The target was a DUF1488 family protein from Noviherbaspirillum: MGKIVLEPGLTEQGVRFSVEVDAVERECLILKSALAHLCKLQGFTMDFMNTYRACEARIHSVARRLAAAGNQDTPLVLSTACFN

The starting binder was a nanobody (VHH): QVQLAESGGGLVQAGGSLRLSCAASGRTSGLTTMGWFRQAPGKERDFVAGILLRYHAAYYADSVKGRFTITRDNYKNTLYLQMDSLKPEDTAVYYCKGASEREADTGIQNVWGQGTLVTVSS

This is the structural model for those sequences.
């Protein structure tokens, strides 16, 4: 039985996605403000989804670290403060 | 560290074509995005075309869509920009750019090439 991973998708608040932490899928949301910050650091002209995809490894790494540090929120929200 | 080197610029008549190359060397495994920017005299450096390396997905500024094509040769670590139907307003210094992810203080590290001049005469 395979795991169902939520496909990343744009919402009004940002991009919803999921990460696996200790065999448990965690629903996550990276806010548009955080994506705008990452887009600025990237320096390419990108929409929110392309920004998410360009920075996907880092976004997932941050989400996993927040979950491991004890964040129990659903969705686990990634704000601009998570990226610096 | 990554180094980028552009080539292929020159003088061309309106309606003509040029192919720019950007050779990437060094620690290229961290690159997530590559692309081309251009700067006309007295103007800011503007985005032209980008490619998301993991997804092999190209995207373009509206002003060049349908005329320019960005591609990458994975074996040579070389980025290309095929420029067709060139117009005088395409005259600029073209810069190759790479962005890479890292876990340290910044999270994203940018690198630029030296630029290559494209002049499109009427």
């Amino acid at each position: 039985m395979g795991k169902i991973v939520l496909e990343p998708g744009l919402t009004e608040q940002g991009v919803r996605f999921s990460v696996e932490v200790d065999a448990v899928e965690r629903e996550c949301l990276i806010l548009k403000s955080a994506l705008a910050h990452l887009c600025k650091l990237q320096g390419f002209t990108m929409d929110f989804m392309n920004t998410y995809r360009a920075c996907e490894a880092r976004i997932h790494s941050v989400a996993r670290r927040l979950a491991a540090a004890g964040n129990q929120d659903t969705p686990l929200v990634l704000s601009t403060a998570c990226f610096n | 560290q990554v180094q980028l080197a552009e080539s292929g610029g020159g003088l061309v008549q309106a309606g003509g074509s040029l192919r720019l190359s950007c050779a990437a060397s060094g620690r290229t495994s961290g690159l997530t995005t590559m692309g081309w920017f251009r700067q006309a005299p007295g103007k800011e450096r503007d985005f032209v075309a980008g490619i998301l390396l993991r997804y092999h997905a190209a995207y373009y500024a509206d002003s060049v869509k349908g005329r320019f094509t960005i591609t990458r040769d994975n074996y040579k670590n070389t980025l290309y920009l095929q420029m067709d139907s060139l117009k005088p307003e395409d005259t600029a210094v073209y810069y190759c750019k790479g962005a890479s992810e890292r876990e340290a203080d910044t999270g994203i590290q940018n690198v630029w090439g030296q630029g290559t001049l494209v002049t499109v005469s009427s």

The site comprised the target's G43–M46 loop and flanking helical residues, from L41 to R58. Target F44 lay against binder T33, F37, F47, K97 and A99, while CDR2 met N50, R53, A54 and E56, and CDR3 reached L41, Q42 and R58. Numbering is sequential along each chain and follows no antibody scheme. All structures were modelled, and all binding effects were computed from them rather than measured.

## Design 1

The binder received T32K, Y59F and N110S. T32 (CDR1) had hydrogen-bonded to target Q42 and the A54 backbone, Y59 (CDR2) had rested against M46, and N110 (CDR3) had hydrogen-bonded to the L41 backbone. The predicted call was better, and this design became the template, the best design so far and the basis for further substitutions.

F59 now covered target F44, T45 and M46. K32 only grazed A54, S110 made no stable contact, and the binder lost its K97 bond to the G43 backbone and its A99 contact with F44. Broader nonpolar packing at position 59 may have outweighed these losses, although the substitutions were not separated here.

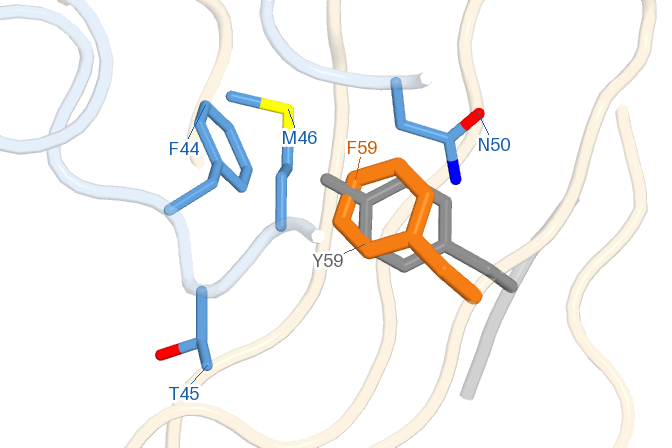
Y59F is shown with target F44, T45, M46 and N50, with the old side chain gray, the new one orange and target residues blue. Here and below, any dashes link polar atoms that lie close in one sampled model; the text follows the consensus of the predictions, so the two can differ.

## Design 2

H56G altered a CDR2 residue with no stable target contact, and I108L a CDR3 residue lying against target L41 and Q42. The pair was predicted to be roughly neutral for binding and was not retained. L108 kept the same partners, as might be expected of an isomer. The hydrogen bond from the binder's T106 backbone to target R58 disappeared without evident net cost.

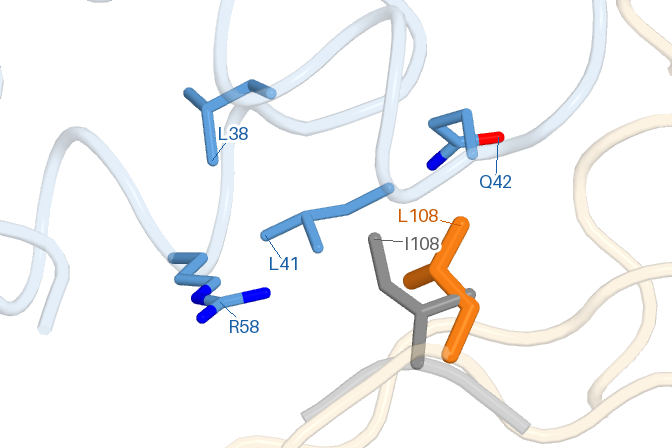
I108L is shown with target L38, L41, Q42 and R58.

## Design 3

F59Y restored tyrosine where phenylalanine had covered target F44, T45 and M46. Predicted binding trailed that of the template by a wide margin, and no reliable pose emerged. The added hydroxyl may have been hard to accommodate against this loop. Because the starting design had docked with Y59, the penalty may also have depended on the substitutions at 32 and 110.

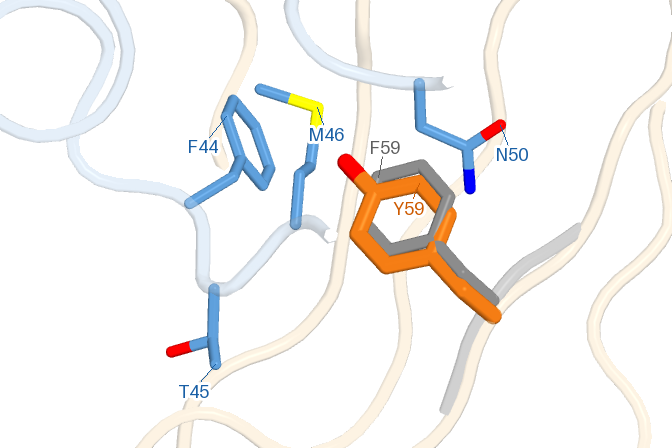
F59Y is shown with target F44, T45, M46 and N50.

## Design 4

T33F replaced a CDR1 threonine that lay against target F44, and D105N a CDR3 aspartate that grazed R58. The computed call was far worse. The binder could not be placed with confidence. A large ring may have crowded F44, though losing a negative charge near R58 could also have contributed.

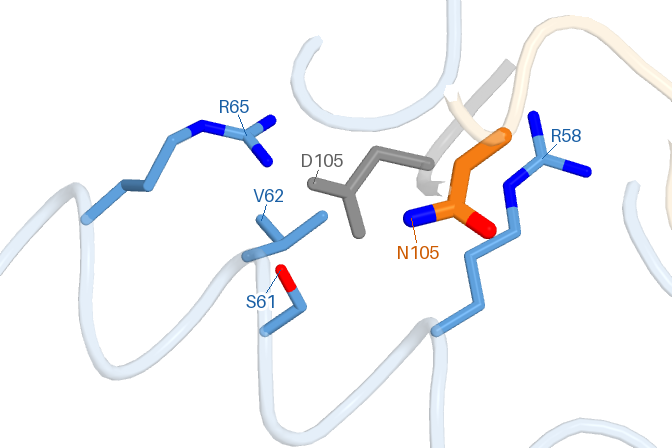
D105N is overlaid on the template's pose, with target R58, S61, V62 and R65.

## Design 5

F59V shortened the side chain spanning target F44, T45 and M46. It was predicted to be strongly unfavorable for binding, and the pose became uncertain. Valine probably could not reach across the loop. Together with F59Y, this suggested a need for both the size of a ring and a nonpolar tip.

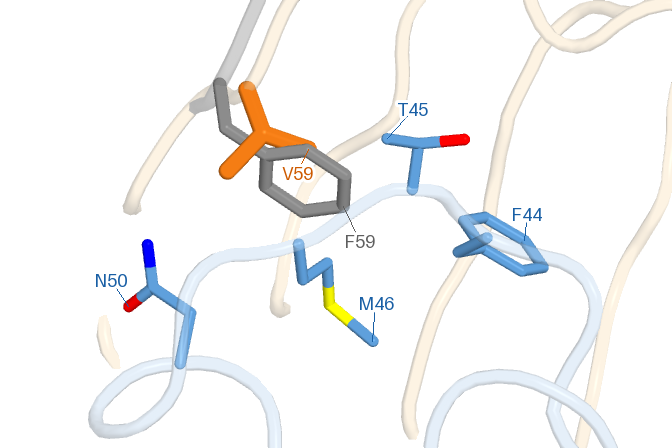
F59V is shown with target F44, T45, M46 and N50.

## Design 6

I108V trimmed a carbon from the side chain against target L41 and Q42. Modelled binding resembled that of the template, which stayed unchanged. V108 met the same residues, suggesting some latitude among aliphatic side chains here.

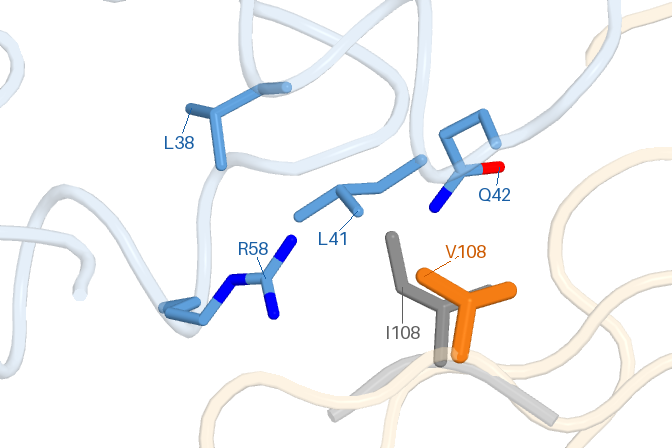
I108V is shown with target L38, L41, Q42 and R58.

## Design 7

T33W, L52D and E101W were combined. T33 had contacted target F44, L52 (CDR2) had lain against N50, R53 and A54, and E101 (CDR3) against C55 and R58. The predicted call was far worse, with no dependable pose. Tryptophan bulk, a partly buried aspartate and the loss of an acid beside R58 were all plausible causes.

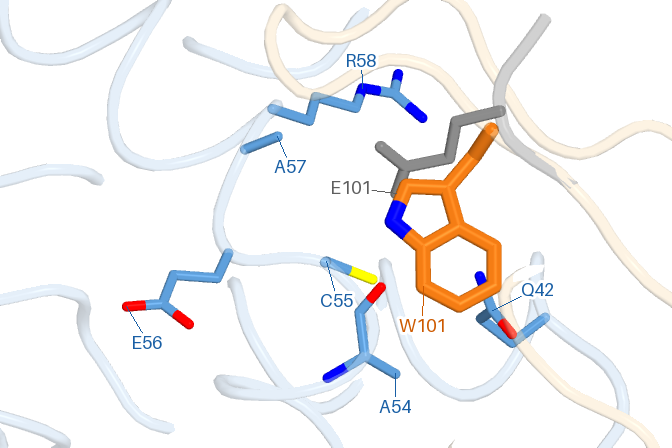
E101W is overlaid on the template's pose, with target Q42, A54, C55, E56, A57 and R58.

## Design 8

L52Q was joined by T106H and G107I in CDR3. L52 had met target N50, R53 and A54, the T106 backbone had hydrogen-bonded to R58, and G107 had brushed R58. The set was computed to be strongly unfavorable for binding. No convincing complex formed in the model. Glutamine may have been too polar, or replacing the flexible glycine may have distorted CDR3.

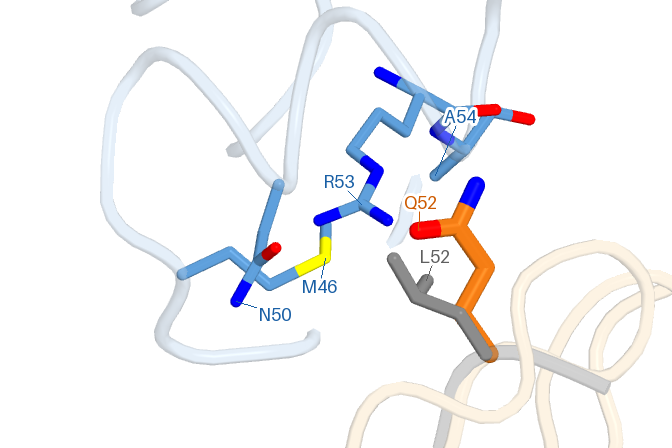
L52Q is overlaid on the template's pose, with target M46, N50, R53 and A54.

## Design 9

R54F, K97Y and G107Y introduced aromatic rings. Binder R54 had lightly touched target E56, K97 had hydrogen-bonded to the Q42 backbone while lying against F44, and G107 had brushed R58. Predicted binding fell far behind that of the template, and the pose was unresolved. Tyrosine may have been unable to mimic lysine's flexible stem and backbone-binding amine, but its effect was not isolated.

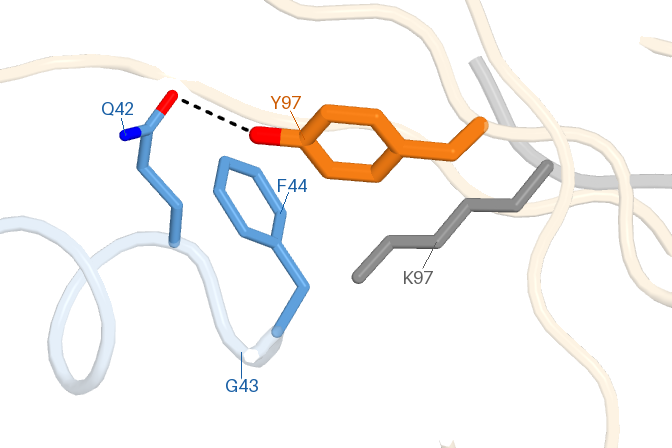
K97Y is shown with target Q42, G43 and F44.

## Design 10

E101R replaced the glutamate against target C55 and R58, and T106A the threonine whose backbone bonded to R58. The computed call was far worse, and the binder found no clear placement. Repulsion between R101 and target R58 was a plausible cause. Alanine could in principle keep a backbone bond, although it might have altered the loop's shape.

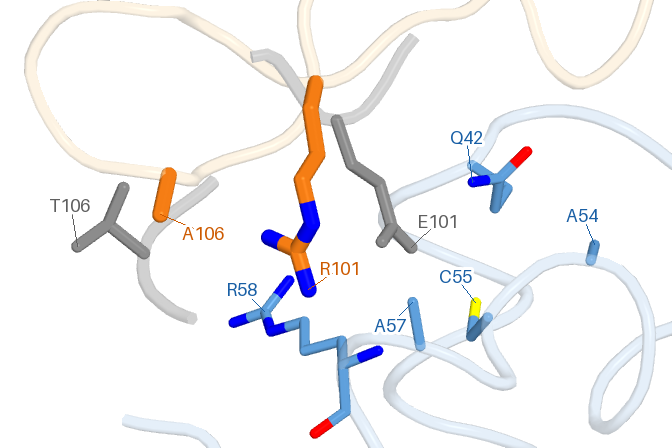
E101R and T106A are overlaid on the template's pose, with target Q42, A54, C55, A57 and R58.

## Design 11

T33Y changed the residue against target F44, and D105Q the one grazing R58. The pair was predicted to be strongly unfavorable for binding and gave no reliable pose. As in design 4, crowding at position 33 could not be distinguished from loss of charge at 105.

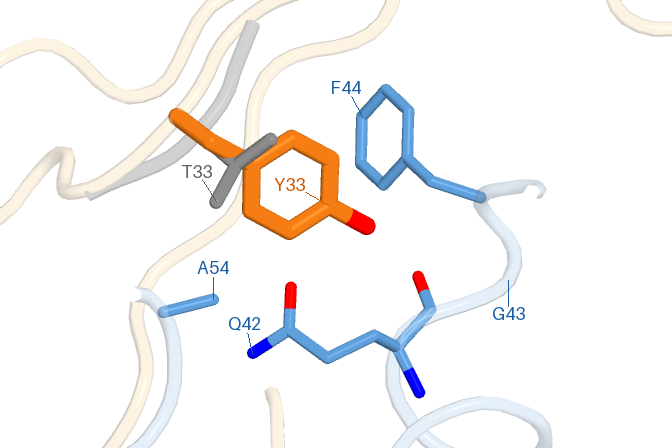
T33Y is overlaid on the template's pose, with target Q42, G43, F44 and A54.

## Design 12

K32R and T33F altered CDR1, where K32 had brushed target A54 and T33 had met F44. Modelled binding trailed that of the template badly, and the docking was uncertain. Every design with an aromatic residue at 33 had fared similarly, whatever accompanied it. This pointed to limited room beside F44, although position 33 was never changed alone.

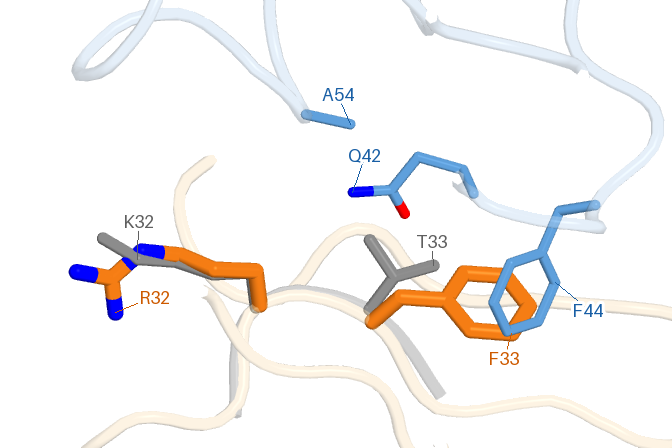
K32R and T33F are overlaid on the template's pose, with target Q42, F44 and A54.

## Design 13

Y55N removed a CDR2 ring that had rested on target R53 and hydrogen-bonded to E56. The predicted call was far worse, with no well-defined pose. Asparagine can form hydrogen bonds, but it was probably too short to reach E56 and offered little surface to R53.

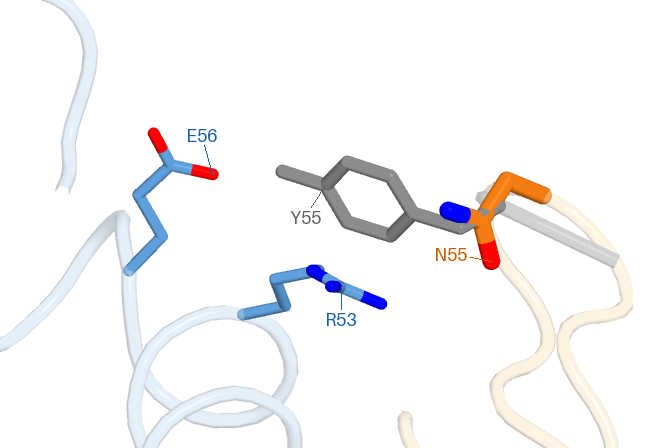
Y55N is shown with target R53 and E56.

## Design 14

I108L was paired with S110I. I108 had lain against target L41 and Q42, whereas S110 had no stable partner. The pair was predicted to be favorable for binding and gave the new template. L108 preserved the packing, and I110 lightly touched the same residues. Since I108L had brought no gain alongside H56G, added nonpolar surface at 110 may have helped, alone or together with L108.

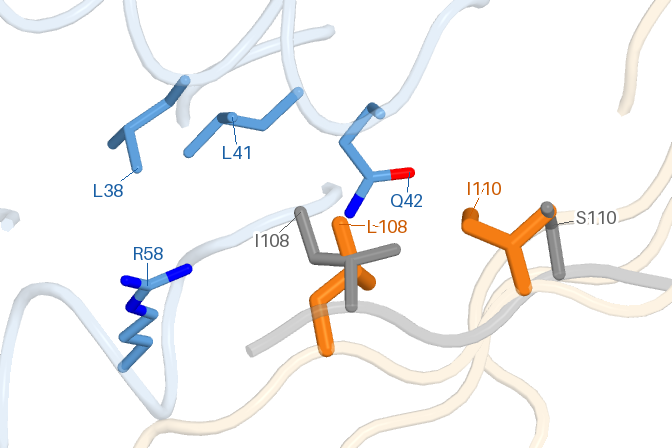
I108L and S110I are shown with target L38, L41, Q42 and R58.

## Design 15

L52I moved the branch point of the side chain against target N50, R53 and A54. Predicted binding surpassed that of the template, and the substitution was carried forward. I52 kept those partners, while binder T33 regained a hydrogen bond to target Q42 that the starting design had made. The β-branched shape may have seated the neighboring CDR1 more favorably.

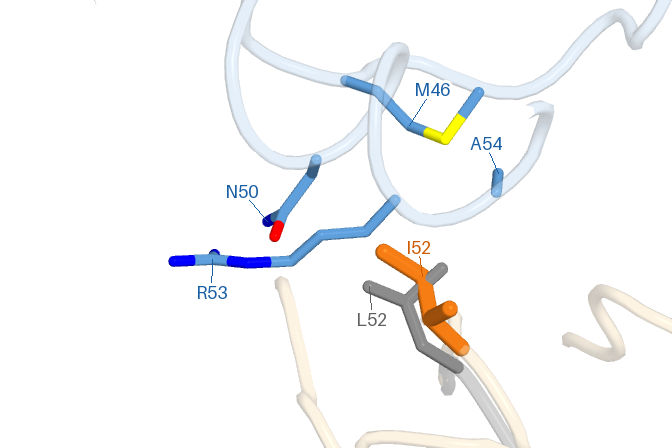
L52I is shown with target M46, N50, R53 and A54.

## Design 16

I52S, E103Q and L108W were combined. I52 had met target N50, R53 and A54, E103 (CDR3) had no stable contact, and L108 had met L41 and Q42. The computed call was far worse, and no trustworthy pose remained. Serine may have left a gap, or tryptophan may have overfilled a space suited to smaller side chains.

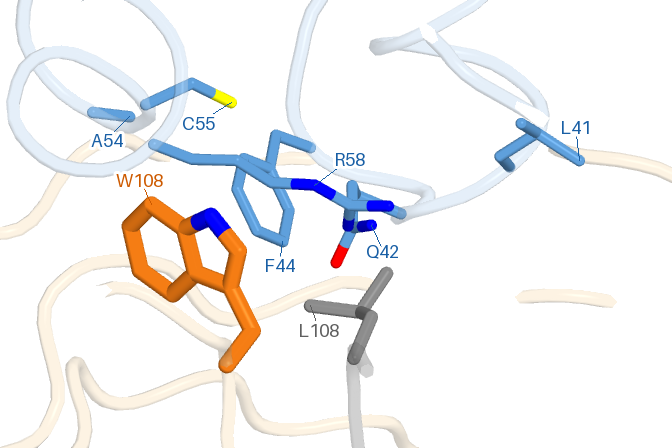
L108W is shown with target L41, Q42, F44, A54, C55 and R58.

## Final design and site preferences

Design 15, carrying T32K, L52I, Y59F, I108L and N110I, was the best overall. Its interface was modelled with confidence, and its predicted binding was far better than that of the starting design.

Its sequence was: QVQLAESGGGLVQAGGSLRLSCAASGRTSGLKTMGWFRQAPGKERDFVAGIILRYHAAFYADSVKGRFTITRDNYKNTLYLQMDSLKPEDTAVYYCKGASEREADTGLQIVWGQGTLVTVSS

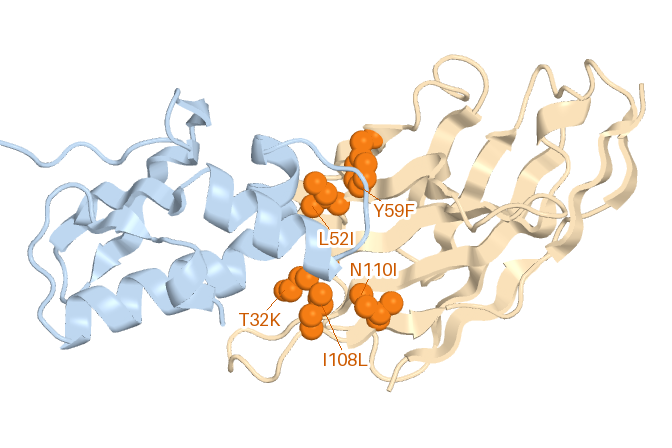
The final complex is shown with the target pale blue, the binder pale orange and side chains differing from the start as orange spheres.

The predictions favored enclosing target F44 with binder T33, F37, F47, F59 and K97, with T33 also hydrogen-bonding to Q42 and K97 to the Q42 and G43 backbones. Single substitutions gave the firmest preferences: phenylalanine over tyrosine or valine at 59, isoleucine over leucine at 52, and tyrosine over asparagine at 55, facing target R53 and E56. A medium aliphatic side chain at 108 suited target L41 and Q42, possibly aided by isoleucine at 110. Charges were complementary, with binder R54 forming a salt bridge to target E56 and binder E101 lying against target R58.

On the less direct evidence of combined substitutions, the predictions favored avoiding aromatic bulk at 33, 97 and 108, polar or charged residues at 52, arginine or tryptophan at 101, and changes to binder residues 105–107 beside target R58.